Side-chain chemistry at an antibody interface with the ferric uptake regulation protein

The site considered here, on the ferric uptake regulation protein of Campylobacterota, poses a problem of mixed chemistry. A helix bearing aromatic, polar and charged side chains lies beside strands that expose aliphatic groups and bare backbone. A binder, here an antibody Fv, must cover the nonpolar surface while compensating the polar groups for the water they lose.

The target sequence is: MAYMNSNEIKEELNLKGIKNTKAKSILLHILKSSHAPKDVNTLYEACSKMTSVNLATVYRSLRQFNEKDIVQEFLGSDGVAQYEYIHQGAKSHPHFECETCHQVFCLGELKFEDALYFSNMAKQHKVNSINMTLRGVCDHCQENH

The starting design is: VH: DVQLKQSGPGLVQPSQSLSITCTVSGFSLTSSNVHWVRQSPGKGLEWLGVILRNGNTRYNAAFISRLTISKDNSKSQVFFKMNSLQANDTGIYYCGRNSHFFKIDYWGQGTSVTVSS VL: DIQMTQTTSSLSASLGDRVTISCRASQDIILRLNWYQQKPDGTVKLLIYYADVLASGVPSRFSGSGSGTDYSLTISNLEQEDIATYFCQQGGRAPFTFGGGTKLEIK

Modelled complex:
Amino acid sequence: MAYMNSNEIKEELNLKGIKNTKAKSILLHILKSSHAPKDVNTLYEACSKMTSVNLATVYRSLRQFNEKDIVQEFLGSDGVAQYEYIHQGAKSHPHFECETCHQVFCLGELKFEDALYFSNMAKQHKVNSINMTLRGVCDHCQENH
Amino acid sequence: DVQLKQSGPGLVQPSQSLSITCTVSGFSLTSSNVHWVRQSPGKGLEWLGVILRNGNTRYNAAFISRLTISKDNSKSQVFFKMNSLQANDTGIYYCGRNSHFFKIDYWGQGTSVTVSS
Amino acid sequence: DIQMTQTTSSLSASLGDRVTISCRASQDIILRLNWYQQKPDGTVKLLIYYADVLASGVPSRFSGSGSGTDYSLTISNLEQEDIATYFCQQGGRAPFTFGGGTKLEIK
């Protein structure tokens, strides 16, 4: 039986008013351990390695998590939903979008110093999140000009 | 209360551009997505695109060459612009809020657009 | 693109009737199915999402069911205010396509 931190997960689900089932606990663990947004099939495959679950159960669980703001939903460039656990604090992942080919590149997490700089620009306002998209021409499209 | 109010012209000449402003209230554009849908006699309801809470856009491939969606979060406004309108673009254009899943839980009143020749 | 089919384009029923409107997807959409009501004046309202979840403020006489590719909207105890066109929409993959609609009229 694979180890999981069931006490933290049970407490988080209970605080959000979500019934703690084995499938939901495992799905939340997988989401909390992920470093990037994941589509449903990827989450389903990971869940299936740890418990018996069907795809509809994973969709219904993600619906509940999204409704309770446990996970954030993104619309990927392939047109399907991706899900990412909402970690405590105002962390964001800057993106680069090429204006020519429309490819989106993840640039990694904003450094603490840079996040503090943008938060300080808000002066007395409370900053809950920083959303940043850089737009321009990617290296591939520059070669084709 | 959540509202989406639409403005824009009702009559457009062929080859001209359509601009519609969707002004929202009762929610923040930084916490919700806004979809655009049109209804035409020939094709019924068509999903046109979405501007996501983070400012990224996704477009229906059929419209991507002539459609631009943008927003001003501080003014609570979403801007829809479609170029090169033709007679078959006649229809009713809606904006709609999306907070969770890809469902439109609140719709604007619609903007009736006629492309006359 | 996922095609959504509502084979019944119009439907006539009496007050108090139970009516069922069908919607079929061209591929499995795994419960990502929404139902909308469009009134004659053009106003549109979400009724059902995720196949069977009732949207806020929608009367309980509306219900949704289905799985895989086949979905239904059921209206029990039909009322005058239910005169409208009903559309399904898949929310599984963009473009988020709609069915052709089913116009409901009261005899």

All structures and outcomes described here are computational predictions, not measurements. Numbering is sequential along each chain. Binder residues carry the label VH or VL, and unlabelled residues belong to the target.

The first candidate combines VH Ser99Glu with VL Gly92Tyr. The serine has no steady contact, and the glycine grazes Gly79 and Val80. Predicted binding increases, and both replacements are kept. The tyrosine rests against Tyr59 and Val80, while the glutamate only brushes Glu73. Added nonpolar burial may explain the gain, though neither replacement is tested alone.

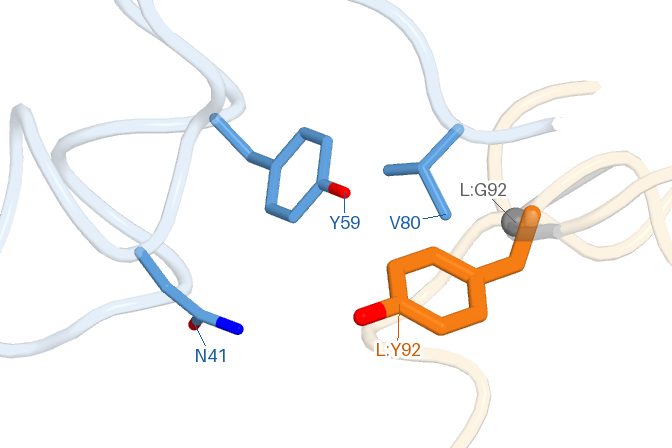
VL Gly92Tyr is shown with the old residue in gray, the new in orange, and target Asn41, Tyr59 and Val80 in blue. Throughout, dashed lines are the polar contacts of just the one model drawn; some don't hold up in repeat predictions, and the text doesn't count them.

The next candidate joins VH Phe102Glu to VL Arg32Ile/Val53Tyr. The phenylalanine covers Glu73, Leu75 and Ala81, the arginine lies against Tyr59 and hydrogen-bonds to Tyr83, and the valine skims Arg63. When modelled, the complex is greatly destabilized, and the candidate is dropped. No reliable pose emerges, but placing a carboxylate near Glu73 is one plausible cost.

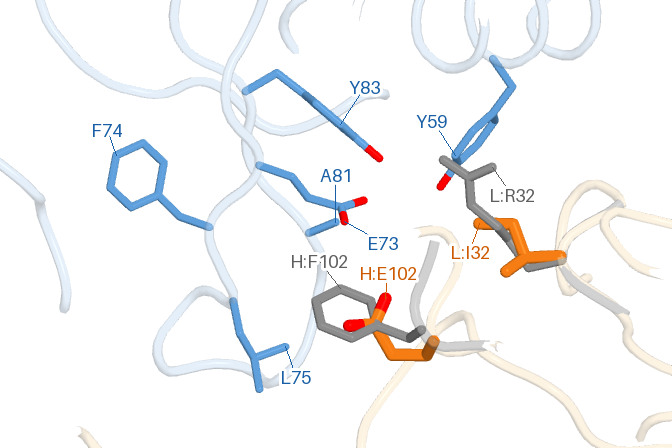
VH Phe102Glu and VL Arg32Ile are overlaid on the earlier pose, near Tyr59, Glu73, Leu75 and Tyr83.

VH Val50Phe with VL Ile30Phe alters a valine lacking steady contact and an isoleucine that touches Leu55 and Tyr59. Against the best design so far, this is predicted to be a far poorer binder, and it is set aside. Its placement is uncertain, so contacts cannot explain the loss.

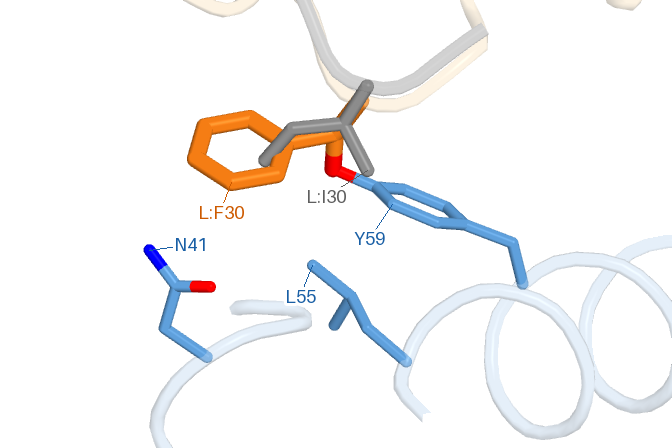
VL Ile30Phe appears with Asn41, Leu55 and Tyr59.

VH Val50Phe/Leu52Ile with VL Ala94Gly changes the same valine, a leucine grazing Leu75, and an alanine whose backbone hydrogen-bonds to that of Gly79. After these replacements, computed affinity is much lower, and none is kept. There is again no dependable pose. VH Val50Phe is common to this loss and the previous one, which suggests, without proof, that a ring crowds that position.

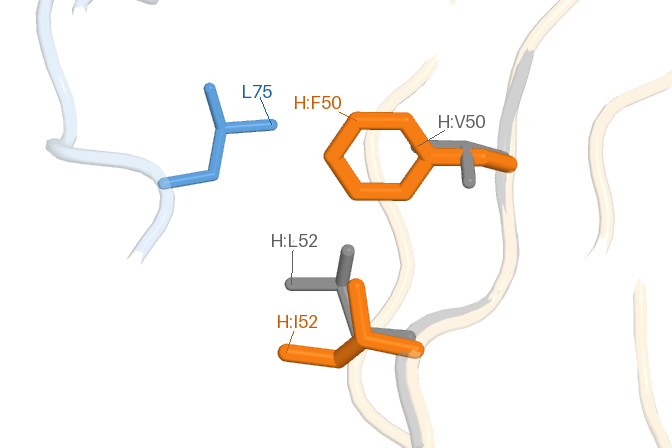
VH Val50Phe/Leu52Ile is overlaid on the earlier pose beside Leu75.

In VH Asn54His with VL Arg32Thr/Tyr92Leu, the outgoing asparagine brushes Thr133, the arginine engages Tyr59 and Tyr83, and the tyrosine meets Tyr59 and Val80. The combination probably impairs binding severely and is discarded. The model cannot place it reliably, although disturbing two neighbours of Tyr59 may contribute.

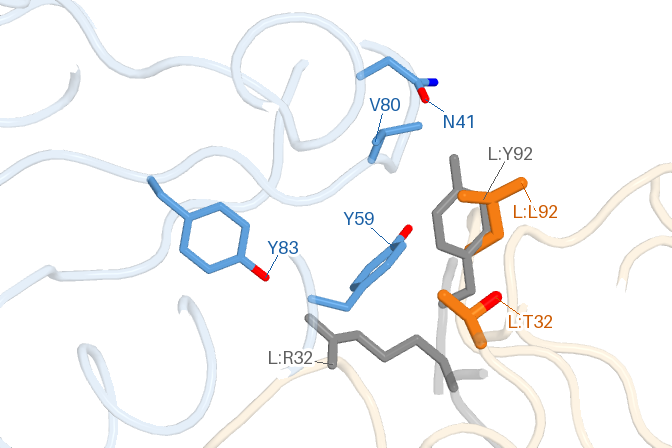
VL Arg32Thr/Tyr92Leu appears with Asn41, Tyr59, Val80 and Tyr83.

VL Arg32Ile alone replaces the arginine that contacts Tyr59 and Tyr83. This variant's predicted engagement with the target fades sharply, so the arginine stays. Isoleucine still touches Tyr59 but cannot hydrogen-bond to Tyr83, and VL Tyr92 loses its packing against Tyr59. Nonpolar contact apparently cannot substitute for the long side chain and its guanidinium group.

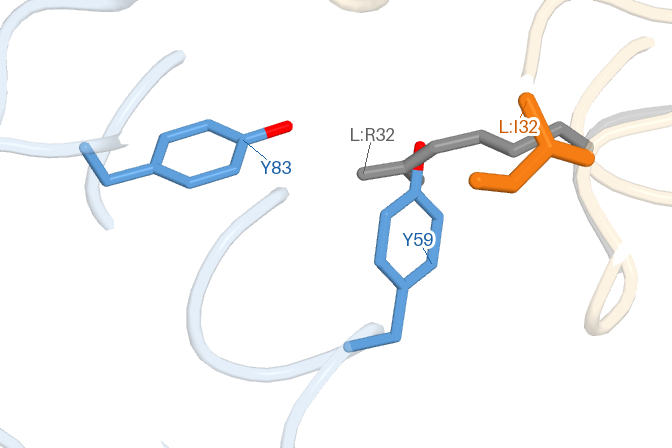
VL Arg32Ile is drawn beside Tyr59 and Tyr83.

VH His100Lys replaces a CDR-H3 histidine that touches and hydrogen-bonds to Asn66. The computed change in binding is an increase, and the lysine is carried forward. It bonds to the backbone of Asn66 and forms a salt bridge with Asp69, probably because its flexible, charged side chain reaches a carboxylate that histidine does not.

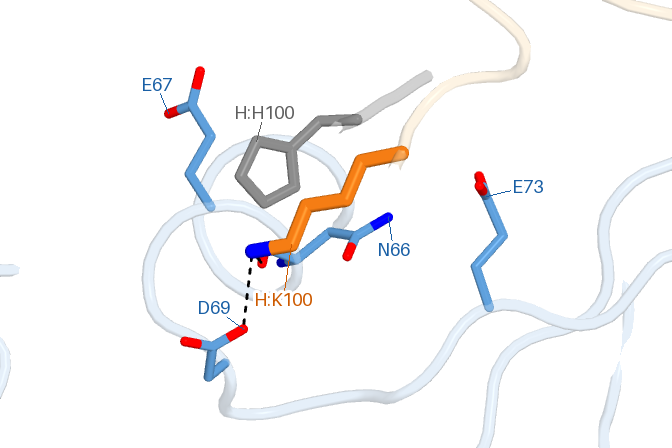
VH His100Lys appears with Asn66, Glu67, Asp69 and Glu73.

VL Phe96Leu replaces a CDR-L3 ring in light contact with Leu75 and Gly79. The modelled complex is strongly destabilized, and the phenylalanine is retained. Leucine makes no steady contact. So small a loss of contact hardly explains the result, and the ring may also support the neighbouring loops.

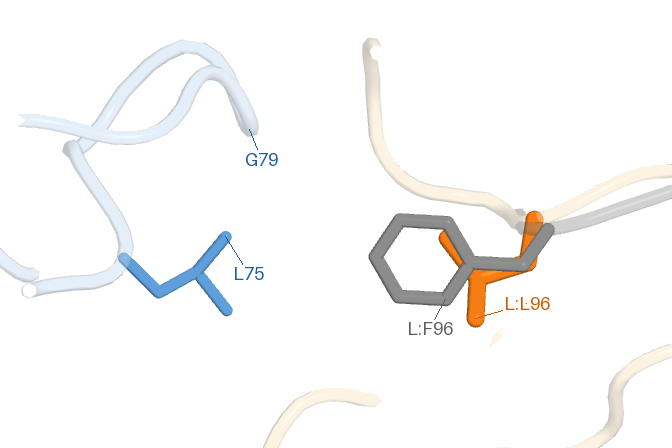
VL Phe96Leu is drawn beside Leu75 and Gly79.

VL Tyr50Ser/Arg93Asn/Ala94Leu changes a tyrosine touching Arg63 and bonded to the Tyr59 backbone, an arginine touching Val80 and paired with Asp78, and the alanine bonded to Gly79. Against the best design so far, binding is predicted to be about unchanged, and the candidate is not adopted. Serine hydrogen-bonds to Tyr59, asparagine still meets Val80, and leucine keeps the backbone bond while covering Leu75 and Gly79. The new packing may offset the lost salt bridge.

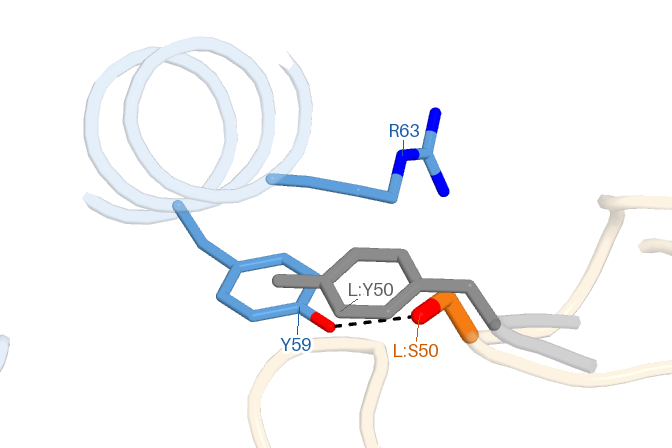
VL Tyr50Ser appears with Tyr59 and Arg63.

VH Phe101Trp/Phe102Leu with VL Tyr50His alters three rings, which respectively contact Arg63, Asn66 and Glu67; Glu73, Leu75 and Ala81; and Tyr59 and Arg63. Afterwards the expected affinity is lower, and the rings stay as they were. Tryptophan spreads along the helix and reaches Tyr83, but leucine only grazes Glu73, and histidine lacks the bond to Tyr59. Those losses may outweigh the broader helix contact.

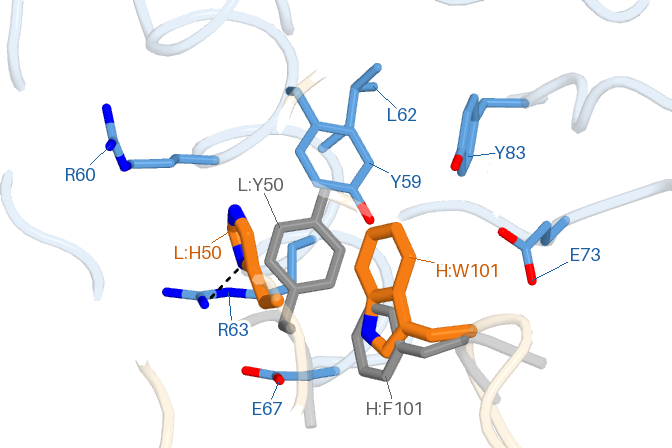
VH Phe101Trp and VL Tyr50His are shown among Tyr59, Leu62, Arg63, Glu67 and Tyr83.

VH Gly55Asp replaces a CDR-H2 glycine that just reaches Arg135. It probably makes little difference to binding and is not kept. Aspartate likewise only skims Arg135, so the opposite charges apparently form no useful pair.

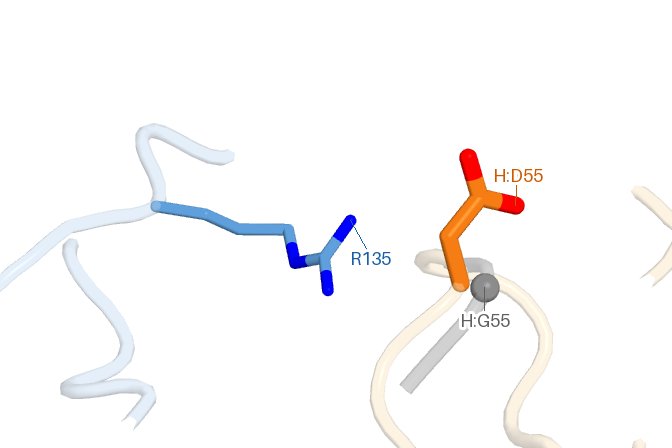
VH Gly55Asp is drawn beside Arg135.

In VL Ile30Phe/Val53Ser/Tyr92Val, the outgoing isoleucine touches Val40 and Tyr59, the valine Arg63, and the tyrosine Val80. Predicted engagement intensifies, making this the best design so far. Phenylalanine lies against Leu55 and Tyr59, serine hydrogen-bonds to Arg63, and the new valine makes only glancing contacts. Either the ring or the hydrogen bond could be responsible. The result also points to VH Val50Phe as the likelier liability in its earlier pairing with VL Ile30Phe.

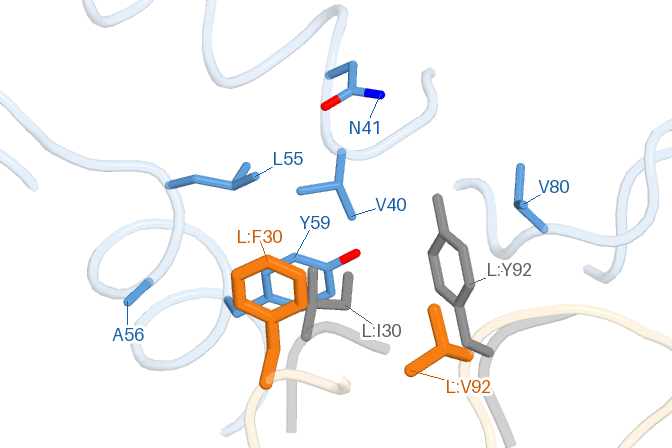
VL Ile30Phe/Tyr92Val appears with Val40, Leu55, Tyr59 and Val80.

VH Asn56Asp with VL Leu31Glu/Ala51Thr changes three residues without steady target contact. Computed binding increases, and all three replacements are carried forward. Only the aspartate reaches the target, brushing Phe74, while VH Leu52 and VH Asn54 now settle against that ring. A small adjustment of CDR-H2 may help, but the replaced residues' own contacts do not explain the gain.

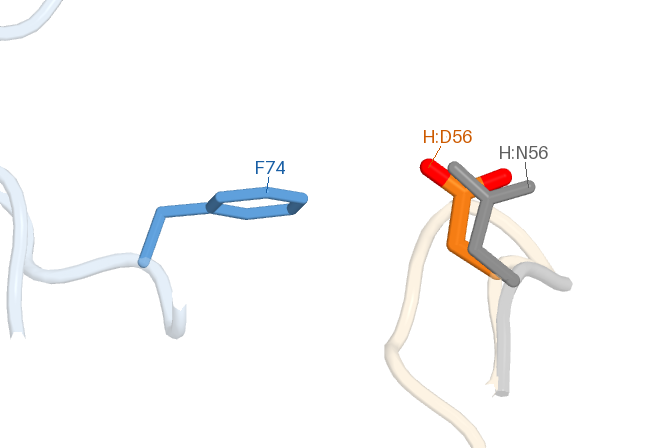
VH Asn56Asp is drawn beside Phe74.

VH Lys100Trp/Phe102Leu replaces the lysine bound to Asn66 and Asp69 and the ring over Glu73, Leu75 and Ala81. In the model the complex is greatly destabilized, and the pair is dropped. The binder shifts, with tryptophan against Gln72 and leucine scarcely reaching Glu73 and Leu75. Losing the salt bridge together with strand packing, including that against Phe74, is the likely cause.

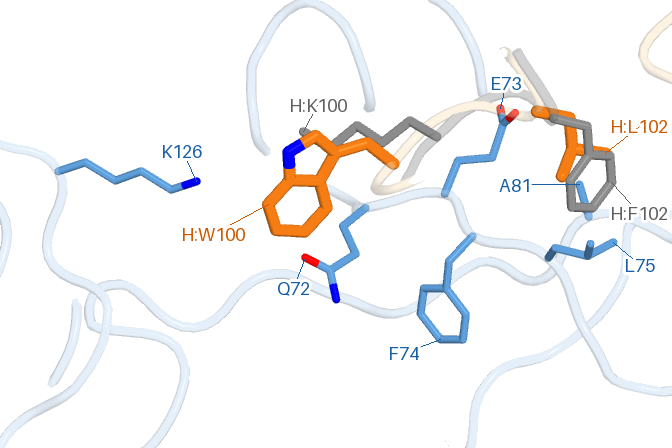
VH Lys100Trp/Phe102Leu is shown near Gln72, Glu73, Leu75 and Ala81, with the old binder laid onto the new pose.

VL Phe30Trp/Glu31Trp/Arg32Val changes the ring on Leu55 and Tyr59, a glutamate without steady contact, and the arginine, which now pairs with Glu73 besides engaging Tyr59 and Tyr83. Against the best design so far, it is predicted to be a poorer binder and is set aside. The tryptophans add contact with Ala56 and Arg60, but valine finds no steady partner. The extra surface seemingly fails to repay the lost polar bonds.

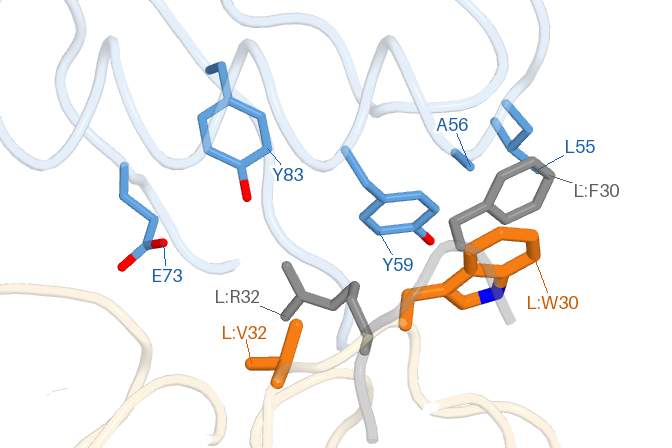
VL Phe30Trp/Arg32Val appears with Leu55, Ala56, Tyr59, Glu73 and Tyr83.

VL Phe30Trp/Arg32Gln/Tyr50Gly alters the same ring and arginine, plus the tyrosine that engages Tyr59 and Arg63. After these replacements, predicted affinity is far lower, and none is retained. Tryptophan again adds Ala56, but glutamine keeps only the Tyr59 contact and glycine only a backbone bond to Arg63. The missing bonds to Glu73, Tyr83 and Tyr59 plausibly all contribute.

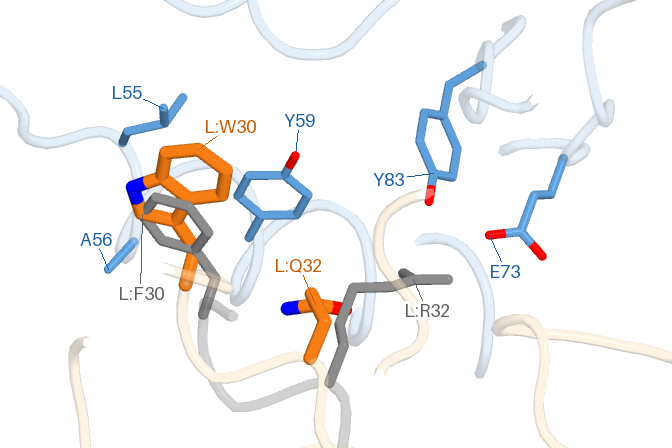
VL Phe30Trp/Arg32Gln is drawn with Leu55, Ala56, Tyr59, Glu73 and Tyr83.

VH Lys100His/Phe102Asn with VL Arg93Thr replaces the lysine paired with Asp69, the ring over Leu75 and its neighbours, and an arginine resting on Val80. The combination is expected to impair binding severely and is discarded. The pose moves, and although histidine hydrogen-bonds to Asn66, asparagine and threonine make only faint contact. The salt bridge and aromatic packing again disappear together, which probably accounts for much of the loss.

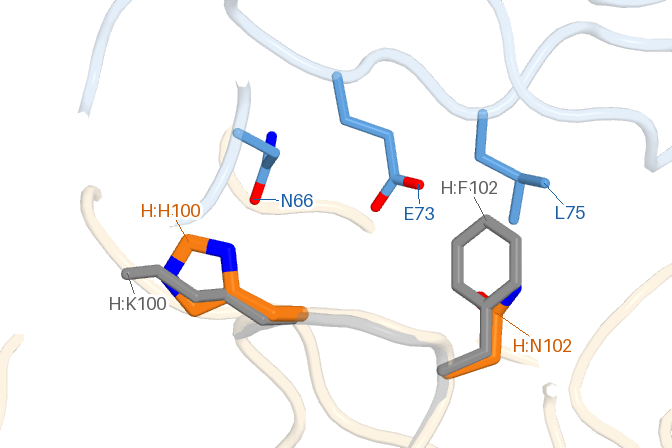
VH Lys100His/Phe102Asn is shown near Asn66, Glu73 and Leu75, with the old binder laid onto the new pose.

The best design overall differs from the start by VH Asn56Asp/Ser99Glu/His100Lys and VL Ile30Phe/Leu31Glu/Ala51Thr/Val53Ser/Gly92Val. It is predicted to bind far better than the starting design, through a confidently modelled interface.

Its sequence is: VH: DVQLKQSGPGLVQPSQSLSITCTVSGFSLTSSNVHWVRQSPGKGLEWLGVILRNGDTRYNAAFISRLTISKDNSKSQVFFKMNSLQANDTGIYYCGRNEKFFKIDYWGQGTSVTVSS VL: DIQMTQTTSSLSASLGDRVTISCRASQDIFERLNWYQQKPDGTVKLLIYYTDSLASGVPSRFSGSGSGTDYSLTISNLEQEDIATYFCQQGVRAPFTFGGGTKLEIK

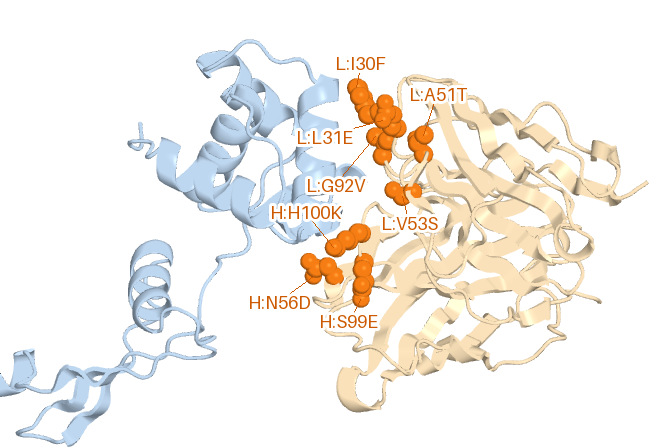
The final complex shows the target in pale blue and the binder in pale orange, with side chains that differ from the start as orange spheres.

The predictions favor long cationic side chains at two positions: arginine at VL 32, facing Tyr59, Glu73 and Tyr83, and lysine at VH 100, facing Asn66 and Asp69. They also favor phenylalanine near Leu75, at VL 96 and VH 102. Single replacements support the first three preferences, whereas VH 102 is only ever changed in combination, each time with a predicted loss. With less direct support, the favored design lays VL Phe30, VL Tyr50 and VH Phe101 along the helix, offers Arg63 polar partners in VL Asp52 and VL Ser53, and covers Phe74 with CDR-H2. VH Arg53, VH Arg58 and VL Ala94 hydrogen-bond to the backbone of the strands.

The predictions argue against shorter, neutral side chains at VL 32, against removing the rings near Leu75 and, more tentatively, against a bulky ring at VH 50. In these candidates, adding tryptophan surface never makes up for giving up a central charge pair or a well-seated ring.